# Nanobody binder to a Frankiaceae single-stranded DNA-binding protein

The target is a single-stranded DNA-binding protein from Frankiaceae, possibly only one domain of it. Proteins of this family coat and protect exposed single-stranded DNA. The binder is a 121-residue nanobody (VHH). Both chains are numbered sequentially as shown, not by an antibody scheme.

Target sequence: MHGMIDCTIAGYVSHKVHIGDLRRRSGIWAAIPLGLRLPDRVTSEGVREGKMRYFTVKAYDNLATQVRDASLNIADWLVIRVADIQTNLWTDRENGRPRAGIDIIAASIEFRPDRDRVAHFTAGLTSSR

Starting nanobody: QVQLVESGGGSVQAGGSLRLSCAASGVISSIASLGWFRQAPGKQREFVAAIDVEDGSTYYADSVKGRFTITRDNAKNTMYLQMDSLKPEDTAVYYCNAYVIYEGGRADFYWGQGTQVTVSS

The predicted pose of the binder on its target:
């Protein structure tokens, strides 16, 4: 029996998508900066509050190639089905304090290149990190 | 890590101009893009403009195209946002942002503290 991640996130491309080569094996990665607008909430005083969250969505190999070829633009709306969540830990070289971050690993990506179309990209059977 | 310091905010009449500056320091060699976002009271932070460090490509939100110009001075590690034909709806706190990509594809977001821009009718 395997563990499960059942997670979908949606947001807009907040920055240019970046493509690079993997260091230790052949293959490519895509880094998709995603801004998520959380639903507004109303405080007990009736004031509307909203928050933004920013994540990097990572895609690898064949999914990364599809992302590259799609030529995503800033503000494109994406729906990401999450394959994995990877944590990163490091030490801030300037003050010696611990830092932490997360990468969201995509299983599939859906976006609308225009009002009338929806594109859907899926990681292949052999996708790897 | 990257530190970002904004300056150049202020108050101006509609139709006027302002120039924002963002000075970057720290581990700046890994910056992939620099940009400006803004947040008006009671609203979500929104994209304004960005510049790609590698090829110099620029990107603008539709609401500011033709009025705002982003530039970068590599020698000073400083980015600028020239804001012309300002409108009251441009009133917001403007944030400098850096998107940093390290070897192997790990990425981080860095934000400045923000600078207030107020455009009066």
């Amino acid at each position: 029996m395997h563990g499960m991640i059942d997670c979908t996130i949606a947001g807009y491309v907040s920055h240019k998508v970046h493509i690079g080569d993997l260091r230790r094996r052949s293959g490519i990665w895509a880094a998709i900066p995603l801004g998520l607008r959380l639903p507004d909430r109303v405080t007990s005083e009736g004031v509307r509050e909203g928050k933004m969250r920013y994540f990097t969505v990572k895609a690898y190999d064949n999914l990364a190639t599809q992302v590259r070829d799609a030529s995503l633009n800033i503000a494109d709306w994406l729906v990401i089905r999450v394959a994995d969540i990877q944590t990163n830990l490091w030490t801030d070289r300037e003050n010696g304090r611990p830092r932490a971050g997360i990468d969201i690993i995509a299983a599939s990506i859906e976006f609308r290149p225009d009002r009338d179309r929806v594109a859907h990209f899926t990681a292949g059977l052999t996708s790897s990190r | 890590q990257v530190q970002l310091v904004e300056s150049g905010g202020g108050s101006v009449q509609a139709g006027g101009s302002l120039r924002l500056s963002c000075a970057a320091s720290g581990v700046i060699s890994s910056i992939a893009s620099l940009g400006w976002f803004r947040q008006a009271p009671g609203k979500q932070r929104e994209f304004v403009a960005a510049i790609d460090v590698e090829d110099g490509s620029t990107y603008y939100a539709d609401s500011v195209k033709g009025r705002f110009t982003i530039t970068r001075d590599n020698a000073k590690n400083t980015m600028y946002l020239q804001m012309d034909s300002l409108k009251p709806e441009d009133t917001a706190v403007y944030y400098c942002n850096a998107y940093v990509i390290y070897e192997g594809g790990r990425a981080d977001f860095y934000w400045g503290q923000g600078t207030q821009v107020t455009v009066s009718s």

Structures and changes in binding alike are the output of a computational model; none of them was measured.

## The site and the starting contacts

The target site combined strand residues, among them H18, W29, A31, P33, Y54, F55, T56, K58 and W90, with loop residues such as S14, H15, K16, L22, R23 and I74. It offered greasy and aromatic surface alongside basic side chains, notably K16 and R23.

In the starting model, the nanobody's CDR3 covered much of this surface. Y99 packed against H15, H18 and P33 and hydrogen-bonded to T56, while F109 lay against H15, P33, Y54 and F55. N97 hydrogen-bonded to H15, I101 rested on H18, E103 formed a salt bridge with R23, and R106 packed on N88 and W90. In CDR2, D52 and D55 both formed salt bridges with K16, and Y59 packed on I74. Framework residues also took part: F37 met S14 and H15, Q44 met R37 and M52, F47 met I74, and W111 met Y54.

Below, "the template" means the best design at that point, and each mutant is compared with it.

## E54→K, N97→S and G105→M

This mutant joined one CDR2 substitution, E54→K, to two in CDR3, N97→S and G105→M. Together they were predicted to be helpful, and all three were carried into the template. K54, like E54 before it, had no steady partner on the target. S97 kept the hydrogen bond to H15 but lost the packing N97 had made there. G105 had only grazed the target, whereas M105 packed on L22 and W29 and hydrogen-bonded to K58 through its own backbone. Binder S33 also gained a hydrogen bond and packing at H15, while E103 no longer packed on R23. The new hydrophobic side chain at 105 probably contributed, but the three substitutions were not separated.

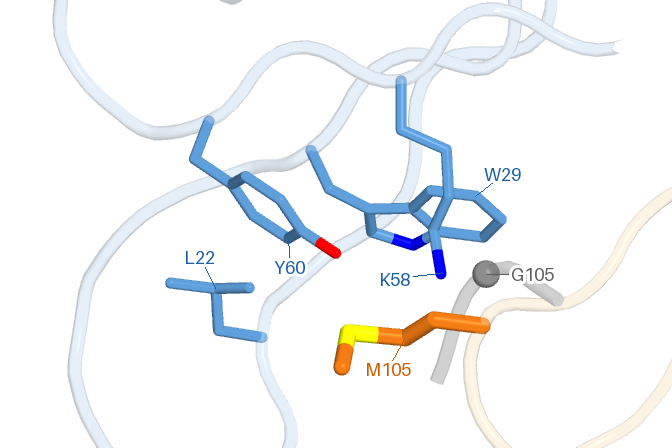
Close-up of G105→M, with the old side chain in gray, the new one in orange and target residues L22, W29, K58 and Y60 in blue. Only one of the repeated predictions is pictured each time, with dashes for its possible hydrogen bonds; some don't hold up in repeat predictions, and the text doesn't count them.

## S33→Y, S97→N, I101→Y and F109→L

With S33→Y in CDR1 and S97→N, I101→Y and F109→L in CDR3, predicted affinity fell sharply, and the template was kept. In the template, S33 and S97 both hydrogen-bonded to H15, I101 packed on H18, and F109 packed on H15, P33, Y54 and F55. The model gave no reliable placement for the mutant, so its new contacts cannot be read. Leucine at 109 lacks phenylalanine's aromatic ring, which may have weakened the packing, though any of the four could be responsible.

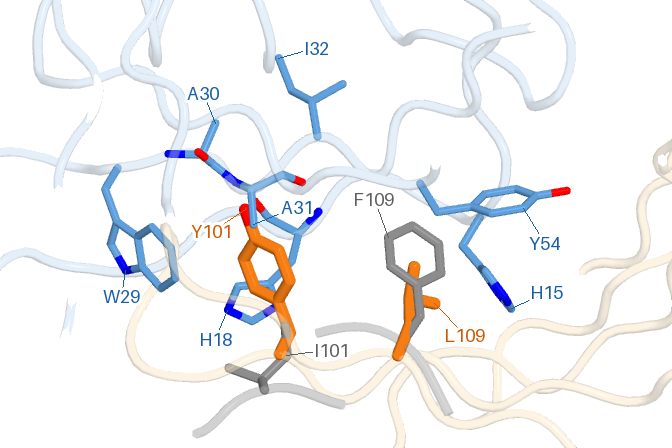
Close-up of F109→L and I101→Y, with the mutant laid onto the earlier design's pose and target residues H15, H18, W29, A30, A31, I32 and Y54 drawn.

## D52→T, Y99→H and F109→V

The combination of D52→T in CDR2 with Y99→H and F109→V in CDR3 was computed to be strongly unfavorable, so none of it was kept. D52 had packed on K16 and formed a salt bridge with it. Y99 had packed on H15, A31 and P33 and hydrogen-bonded to T56, and F109 had filled the surface around P33 and Y54. The mutant's pose was too uncertain to show what replaced these contacts. Threonine carries no charge to pair with K16, a likely part of the loss.

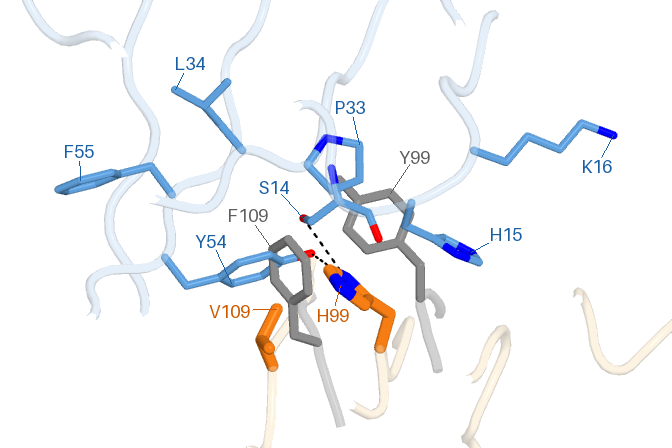
Close-up of Y99→H and F109→V, with target residues S14, H15, K16, P33, L34, Y54 and F55 drawn.

## Y59→K, Y99→F and A107→Q

Here Y59→K in CDR2 was combined with Y99→F and A107→Q in CDR3. The mutant came out far behind in the prediction, and the template did not change. K59 still packed on I74, as Y59 had. F99 held the packing on H15, A31 and P33 but lost the hydrogen bond to T56. Q107 exchanged A107's backbone hydrogen bond to T56 for packing there and a hydrogen bond to K58. One possible burden was the positive charge at 59, on a loop whose acidic residues face the target's own K16.

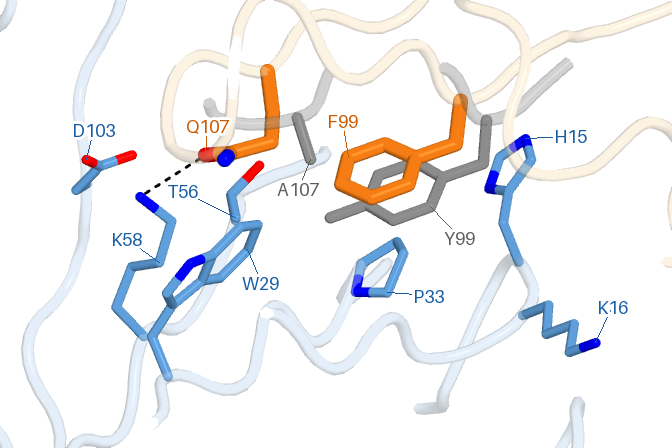
Close-up of Y99→F and A107→Q, with target residues H15, K16, W29, P33, T56, K58 and D103 drawn.

## S33→T, A98→E and F109→W

S33→T in CDR1, together with A98→E and F109→W in CDR3, was predicted to be severely harmful, and the template stood. T33 packed on H15 and K16 but lost serine's hydrogen bond to H15. E98 only grazed H15, as A98 had. W109 still packed on P33, Y54 and F55, added T56, and hydrogen-bonded to S14 and H15. Those contacts look respectable and do not explain so large a drop. Tryptophan's extra bulk may have fitted poorly, but that is a guess.

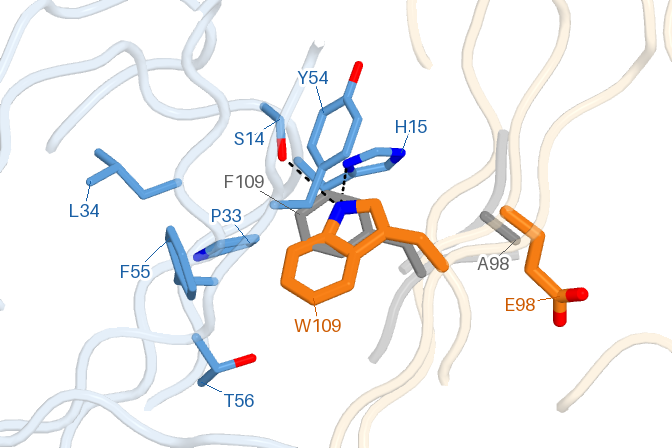
Close-up of F109→W and A98→E, with target residues S14, H15, P33, L34, Y54, F55 and T56 drawn.

## Y59→R, Y99→L and I101→N

For Y59→R in CDR2 with Y99→L and I101→N in CDR3, predicted affinity dropped by a large margin, leaving the template as before. The template's Y59 packed on I74, Y99 on H15, A31 and P33, and I101 on H18. No dependable pose emerged for the replacements. Leucine at 99 removed both the aromatic ring and the hydroxyl that had reached T56, which may have cost contact at the center of CDR3.

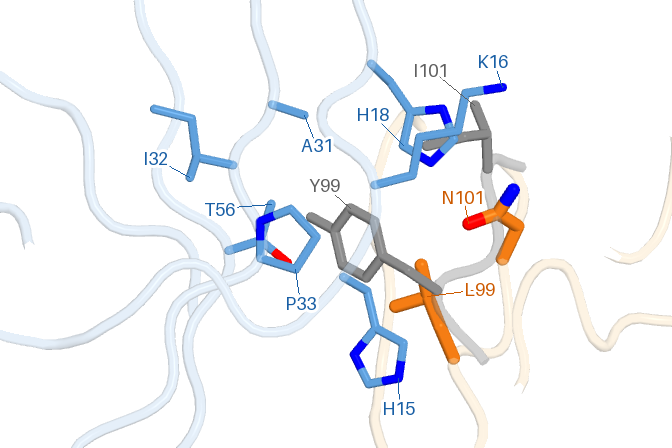
Close-up of Y99→L and I101→N, with target residues H15, K16, H18, A31, I32, P33 and T56 drawn.

## S33→Q, L34→K, R106→W and F109→I

Two CDR1 substitutions, S33→Q and L34→K, were made alongside R106→W and F109→I in CDR3. The set was computed to be highly unfavorable and was dropped. In the template, S33 hydrogen-bonded to H15, L34 sat at the edge of H15, R106 packed on W90, and F109 lay over P33, Y54 and F55. The mutant's placement was not trustworthy enough to compare. Putting a charged lysine where a hydrophobic leucine had been is one plausible source of trouble among four.

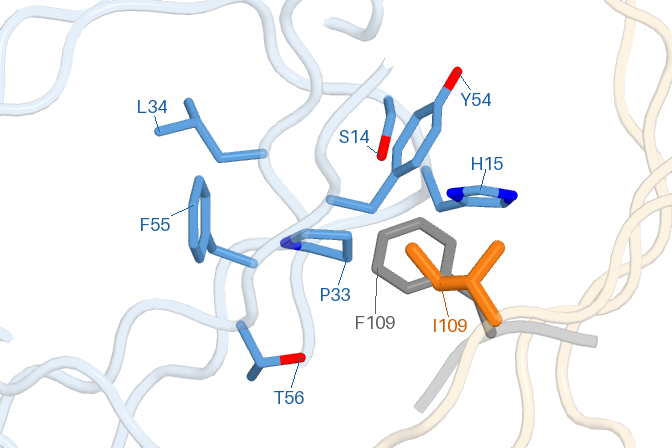
Close-up of F109→I, with target residues S14, H15, P33, L34, Y54, F55 and T56 drawn.

## M105→L

M105→L, a single CDR3 substitution, was predicted to be harmful, though less drastically than many changes here, and M105 was retained. L105 still packed on W29 and kept the backbone hydrogen bond to K58, but it lost contact with L22. Elsewhere, A32 and Y99 gained packing on H18, while S33 lost its packing on H15. Leucine's shorter side chain probably covered less of the L22 surface.

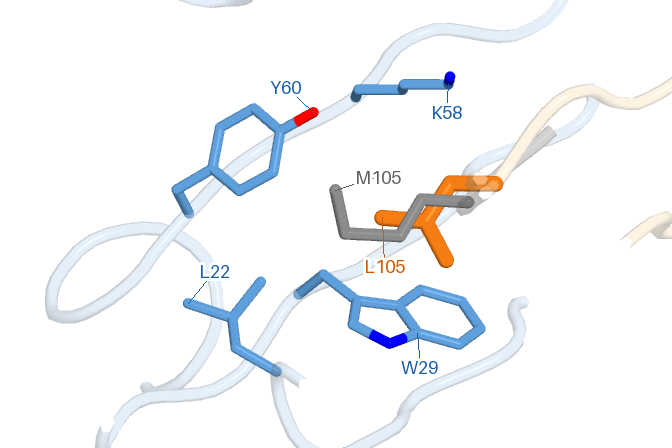
Close-up of M105→L, with target residues L22, W29, K58 and Y60 drawn.

## F109→Q

F109→Q was made alone, and it came out far behind in the prediction; F109 stayed in the template. Q109 kept packing on P33 and Y54 but lost it on H15 and F55. In return, its side chain hydrogen-bonded to S14 and to the backbone of L34 and F55. On this template, the polar contacts apparently did not repay the lost aromatic packing.

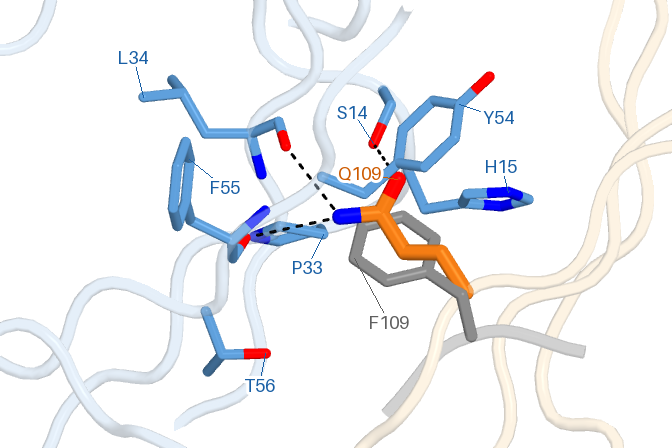
Close-up of F109→Q, with target residues S14, H15, P33, L34, Y54, F55 and T56 drawn.

## R106→Y

The lone CDR3 substitution R106→Y was predicted to be strongly deleterious, so the arginine remained. R106 had packed on W90. Y106 packed on W90 and also on N88 and G101, so its own contacts do not account for the fall. Q44, in the framework, lost its contacts with L38, G50 and K51. The loss of arginine's positive charge may have mattered, although the model showed no salt bridge at this position.

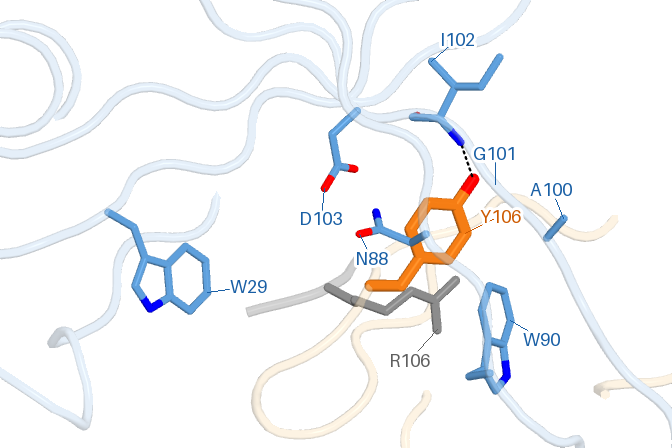
Close-up of R106→Y, with target residues W29, N88, W90, A100, G101, I102 and D103 drawn.

## D55→G, S97→D and Y99→F

With D55→G in CDR2 and S97→D and Y99→F in CDR3, predicted affinity again fell steeply, and the template was left alone. D55 had formed a salt bridge with K16, S97 had hydrogen-bonded to H15, and Y99 had hydrogen-bonded to T56 beside its packing on H15, A31 and P33. The new pose could not be relied on. Glycine has no side chain with which to pair with K16, a likely contributor.

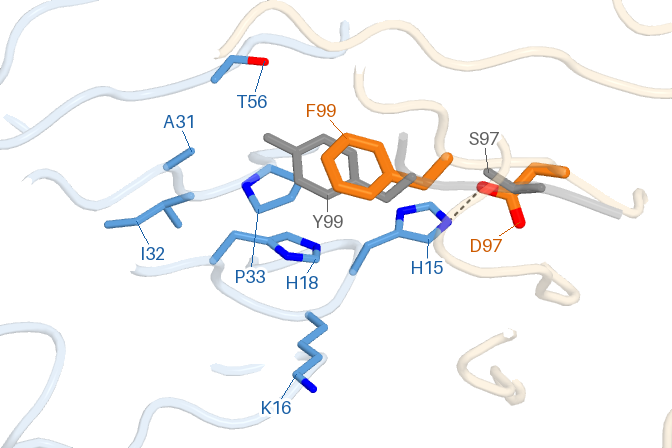
Close-up of Y99→F and S97→D, with target residues H15, K16, H18, A31, I32, P33 and T56 drawn.

## S97→N, Y99→F, Y102→F and F109→M

All four substitutions, S97→N, Y99→F, Y102→F and F109→M, fell in CDR3. The mutant was computed to be very unfavorable, and none was adopted. Y102 had no steady contact to lose, whereas S97, Y99 and F109 all touched H15 in the template. Without a confident mutant pose, their replacements cannot be assessed one by one. Methionine is hydrophobic but not aromatic, so it may have been a poor substitute for F109 in this setting.

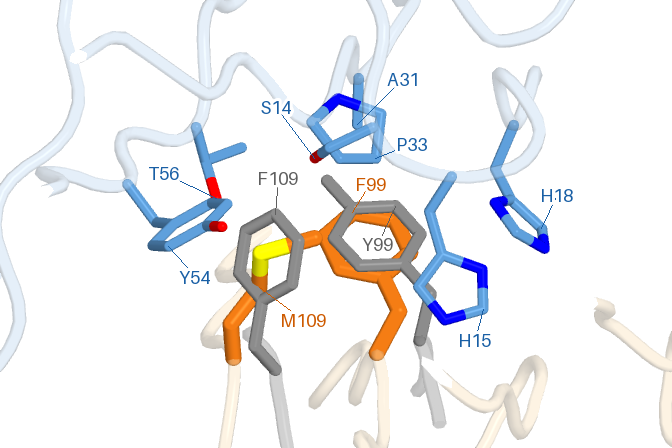
Close-up of Y99→F and F109→M, with target residues S14, H15, H18, A31, P33, Y54 and T56 drawn.

## Y59→E

Y59→E, a single substitution in CDR2, was predicted to be beneficial, and E59 joined the template. Y59 had only packed on I74. E59 packed on N73 and I74, formed a salt bridge with K16, and used its side chain to hydrogen-bond to the backbone of I74. S33 moved from H15 to packing on K16, and I101 gained packing on W29. The likeliest reason is simple charge pairing: an acidic side chain beside a basic one.

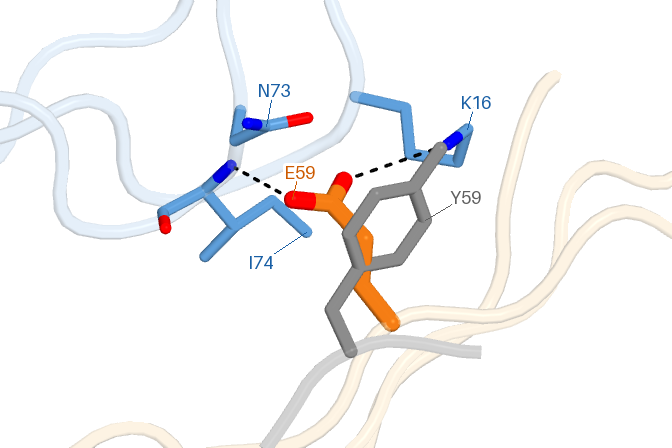
Close-up of Y59→E, with target residues K16, N73 and I74 drawn.

## F109→Q in the E59 template

With E59 in place, F109→Q was again predicted to be strongly harmful, and F109 was kept. Q109 repeated its earlier pattern, with hydrogen bonds to S14 and the backbone of L34 and F55, and packing on P33 and Y54. The packing of F109 on H15 and F55 was gone, F37 lost H15, and E59 lost N73. S33 recovered its hydrogen bond to H15. The better charge pairing at 59 evidently did not make glutamine acceptable by itself, and lost aromatic packing remains the likely reason.

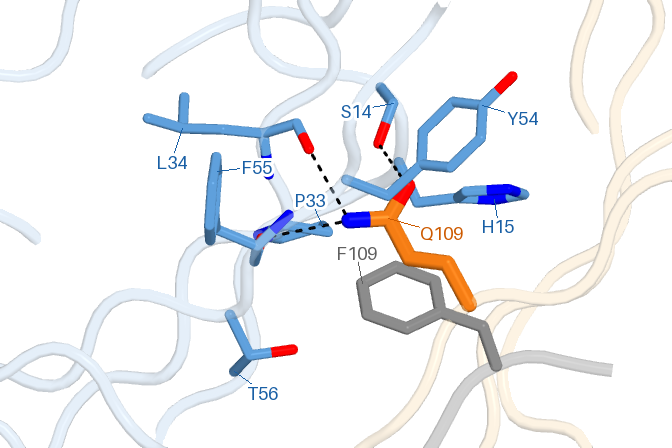
Close-up of F109→Q in the E59 template, with target residues S14, H15, P33, L34, Y54, F55 and T56 drawn.

## D52→S, S97→D, R106→S and F109→N

D52→S in CDR2 and S97→D, R106→S and F109→N in CDR3 gave a mutant far behind the template in the prediction, and all four were discarded. D52 had packed on K16, S97 had hydrogen-bonded to and packed on H15, R106 had covered W90, and F109 had covered P33, Y54 and F55. The mutant's pose was unreliable. Both R106→S and F109→N put a smaller side chain on aromatic surface, which probably left less to pack.

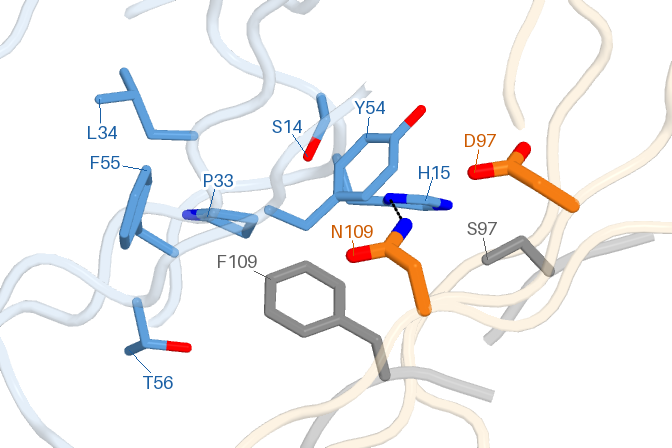
Close-up of F109→N and S97→D, with target residues S14, H15, P33, L34, Y54, F55 and T56 drawn.

## I51→E, D52→E and E59→M

This trio lay entirely in CDR2: I51→E, D52→E and E59→M. It was predicted to be severely deleterious, and the template kept its original residues. E51 found no steady partner. E52 still packed on K16 and gained a hydrogen bond to H18. M59 held the packing on N73 and I74 but lost both the salt bridge with K16 and the hydrogen bond to I74's backbone. Losing the charge at 59 fits the result, though the other two changes may share the blame.

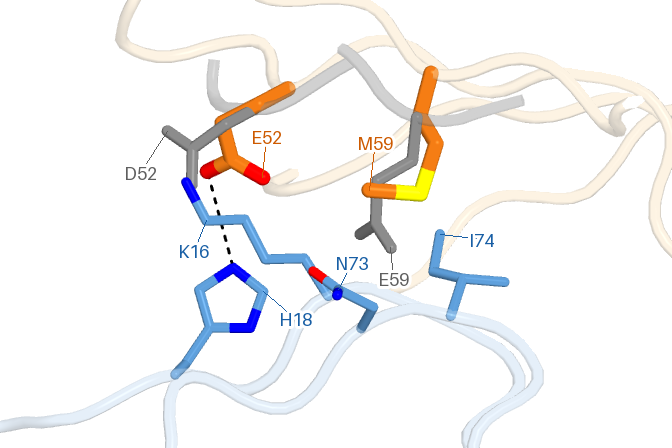
Close-up of E59→M and D52→E, with target residues K16, H18, N73 and I74 drawn.

## S33→Q, Y99→L and Y110→W

S33→Q in CDR1 was joined by Y99→L and Y110→W in CDR3; predicted affinity fell heavily, and the template was unchanged. S33 had packed on K16, Y99 had packed on H15, A31 and P33 and hydrogen-bonded to T56, and Y110 had merely skimmed R99. The model could not place the mutant with confidence. As a non-aromatic residue, L99 may have packed less well, but its effect was not isolated.

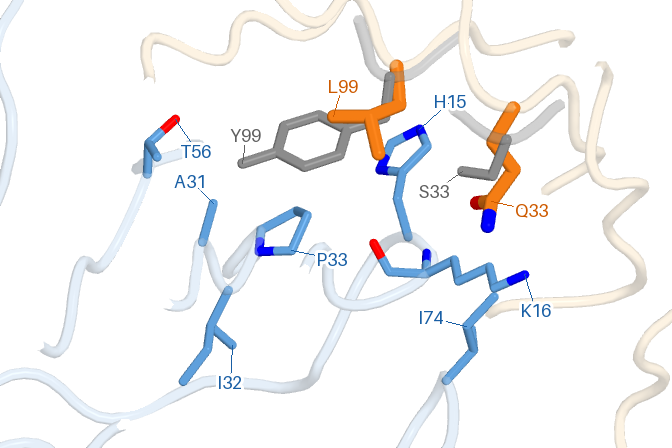
Close-up of Y99→L and S33→Q, with target residues H15, K16, A31, I32, P33, T56 and I74 drawn.

## I28→T, V53→W, Y99→F and F109→Q

I28→T in CDR1, V53→W in CDR2, and Y99→F and F109→Q in CDR3 were made together. The combination came out ahead in the prediction, and all four entered the template. T28 and W53 had no steady target contact, like the residues they replaced. F99 kept its packing on H15, A31 and P33 without the hydrogen bond to T56. Q109 hydrogen-bonded to S14 and to the backbone of L34 and F55, and packed on Y54. The whole pose shifted: F37 moved from H15 to Y12, S33 regained its hydrogen bond to H15, and G42 formed a backbone hydrogen bond to E49. Q109's contacts were much like those it made alone, so they do not explain the reversal. The new pose may accommodate glutamine better, but which companion mattered is unknown.

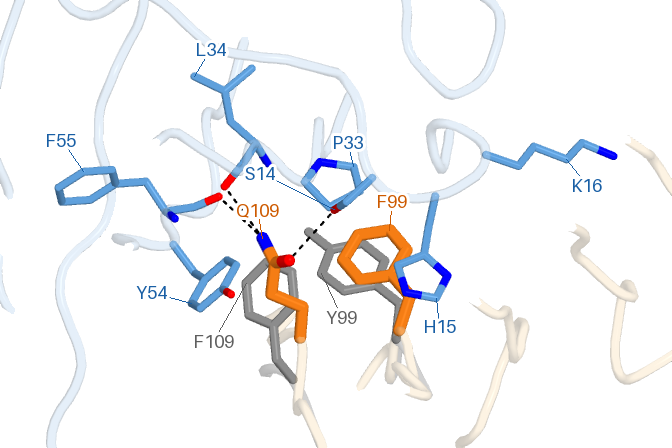
Close-up of F109→Q and Y99→F, with target residues S14, H15, K16, P33, L34, Y54 and F55 drawn.

## The best design

The last template was the best overall, with a computed affinity far above that of the starting nanobody. It carried I28→T, V53→W, E54→K, Y59→E, N97→S, Y99→F, G105→M and F109→Q.

Best design: QVQLVESGGGSVQAGGSLRLSCAASGVTSSIASLGWFRQAPGKQREFVAAIDWKDGSTEYADSVKGRFTITRDNAKNTMYLQMDSLKPEDTAVYYCSAFVIYEGMRADQYWGQGTQVTVSS

Its modelled interface was confident. D52 formed a salt bridge with K16, S33 and S97 hydrogen-bonded to H15, and M105 packed on L22, R23 and W29. E59 was not among the contacts seen in this complex, so its earlier pairing with K16 may not have survived the shift in pose.

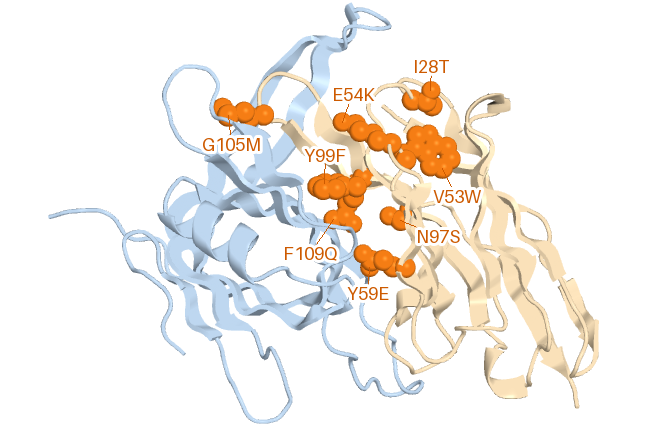
The whole final complex, with the target in pale blue, the binder in pale orange and the side chains that differ from the start as orange spheres.

## What this target wants from a binder

The predictions favor acidic side chains in CDR2 facing the target's K16. Y59→E supported this alone. Losing the acid at 52 or 55 coincided with large predicted losses, but always alongside other changes. Lysine, arginine and methionine at 59 also appeared only in losing groups, so basic or neutral residues there are best avoided, with some doubt.

In CDR3, position 105 favors a long hydrophobic side chain that reaches L22 and W29: methionine was predicted to beat leucine directly. Position 99 favors an aromatic ring against H15, A31 and P33. Phenylalanine appeared in both losing and winning groups, while histidine and leucine appeared only in losing ones. R106, over W90, is best kept: tyrosine was predicted to be harmful alone, and tryptophan and serine fared badly in groups.

Small serines at 33 and 97 suit H15, although their replacements were never tested singly. I101, which packs on H18, likewise had its replacements tested only in groups that lost.

Position 109 depends most on its surroundings. Phenylalanine suited the earlier pose, and glutamine alone was predicted to be harmful twice, yet glutamine belonged to the best combination. The predictions therefore favor changing 109 only together with its companions, and treating a shifted pose as a new context in which older lessons need checking.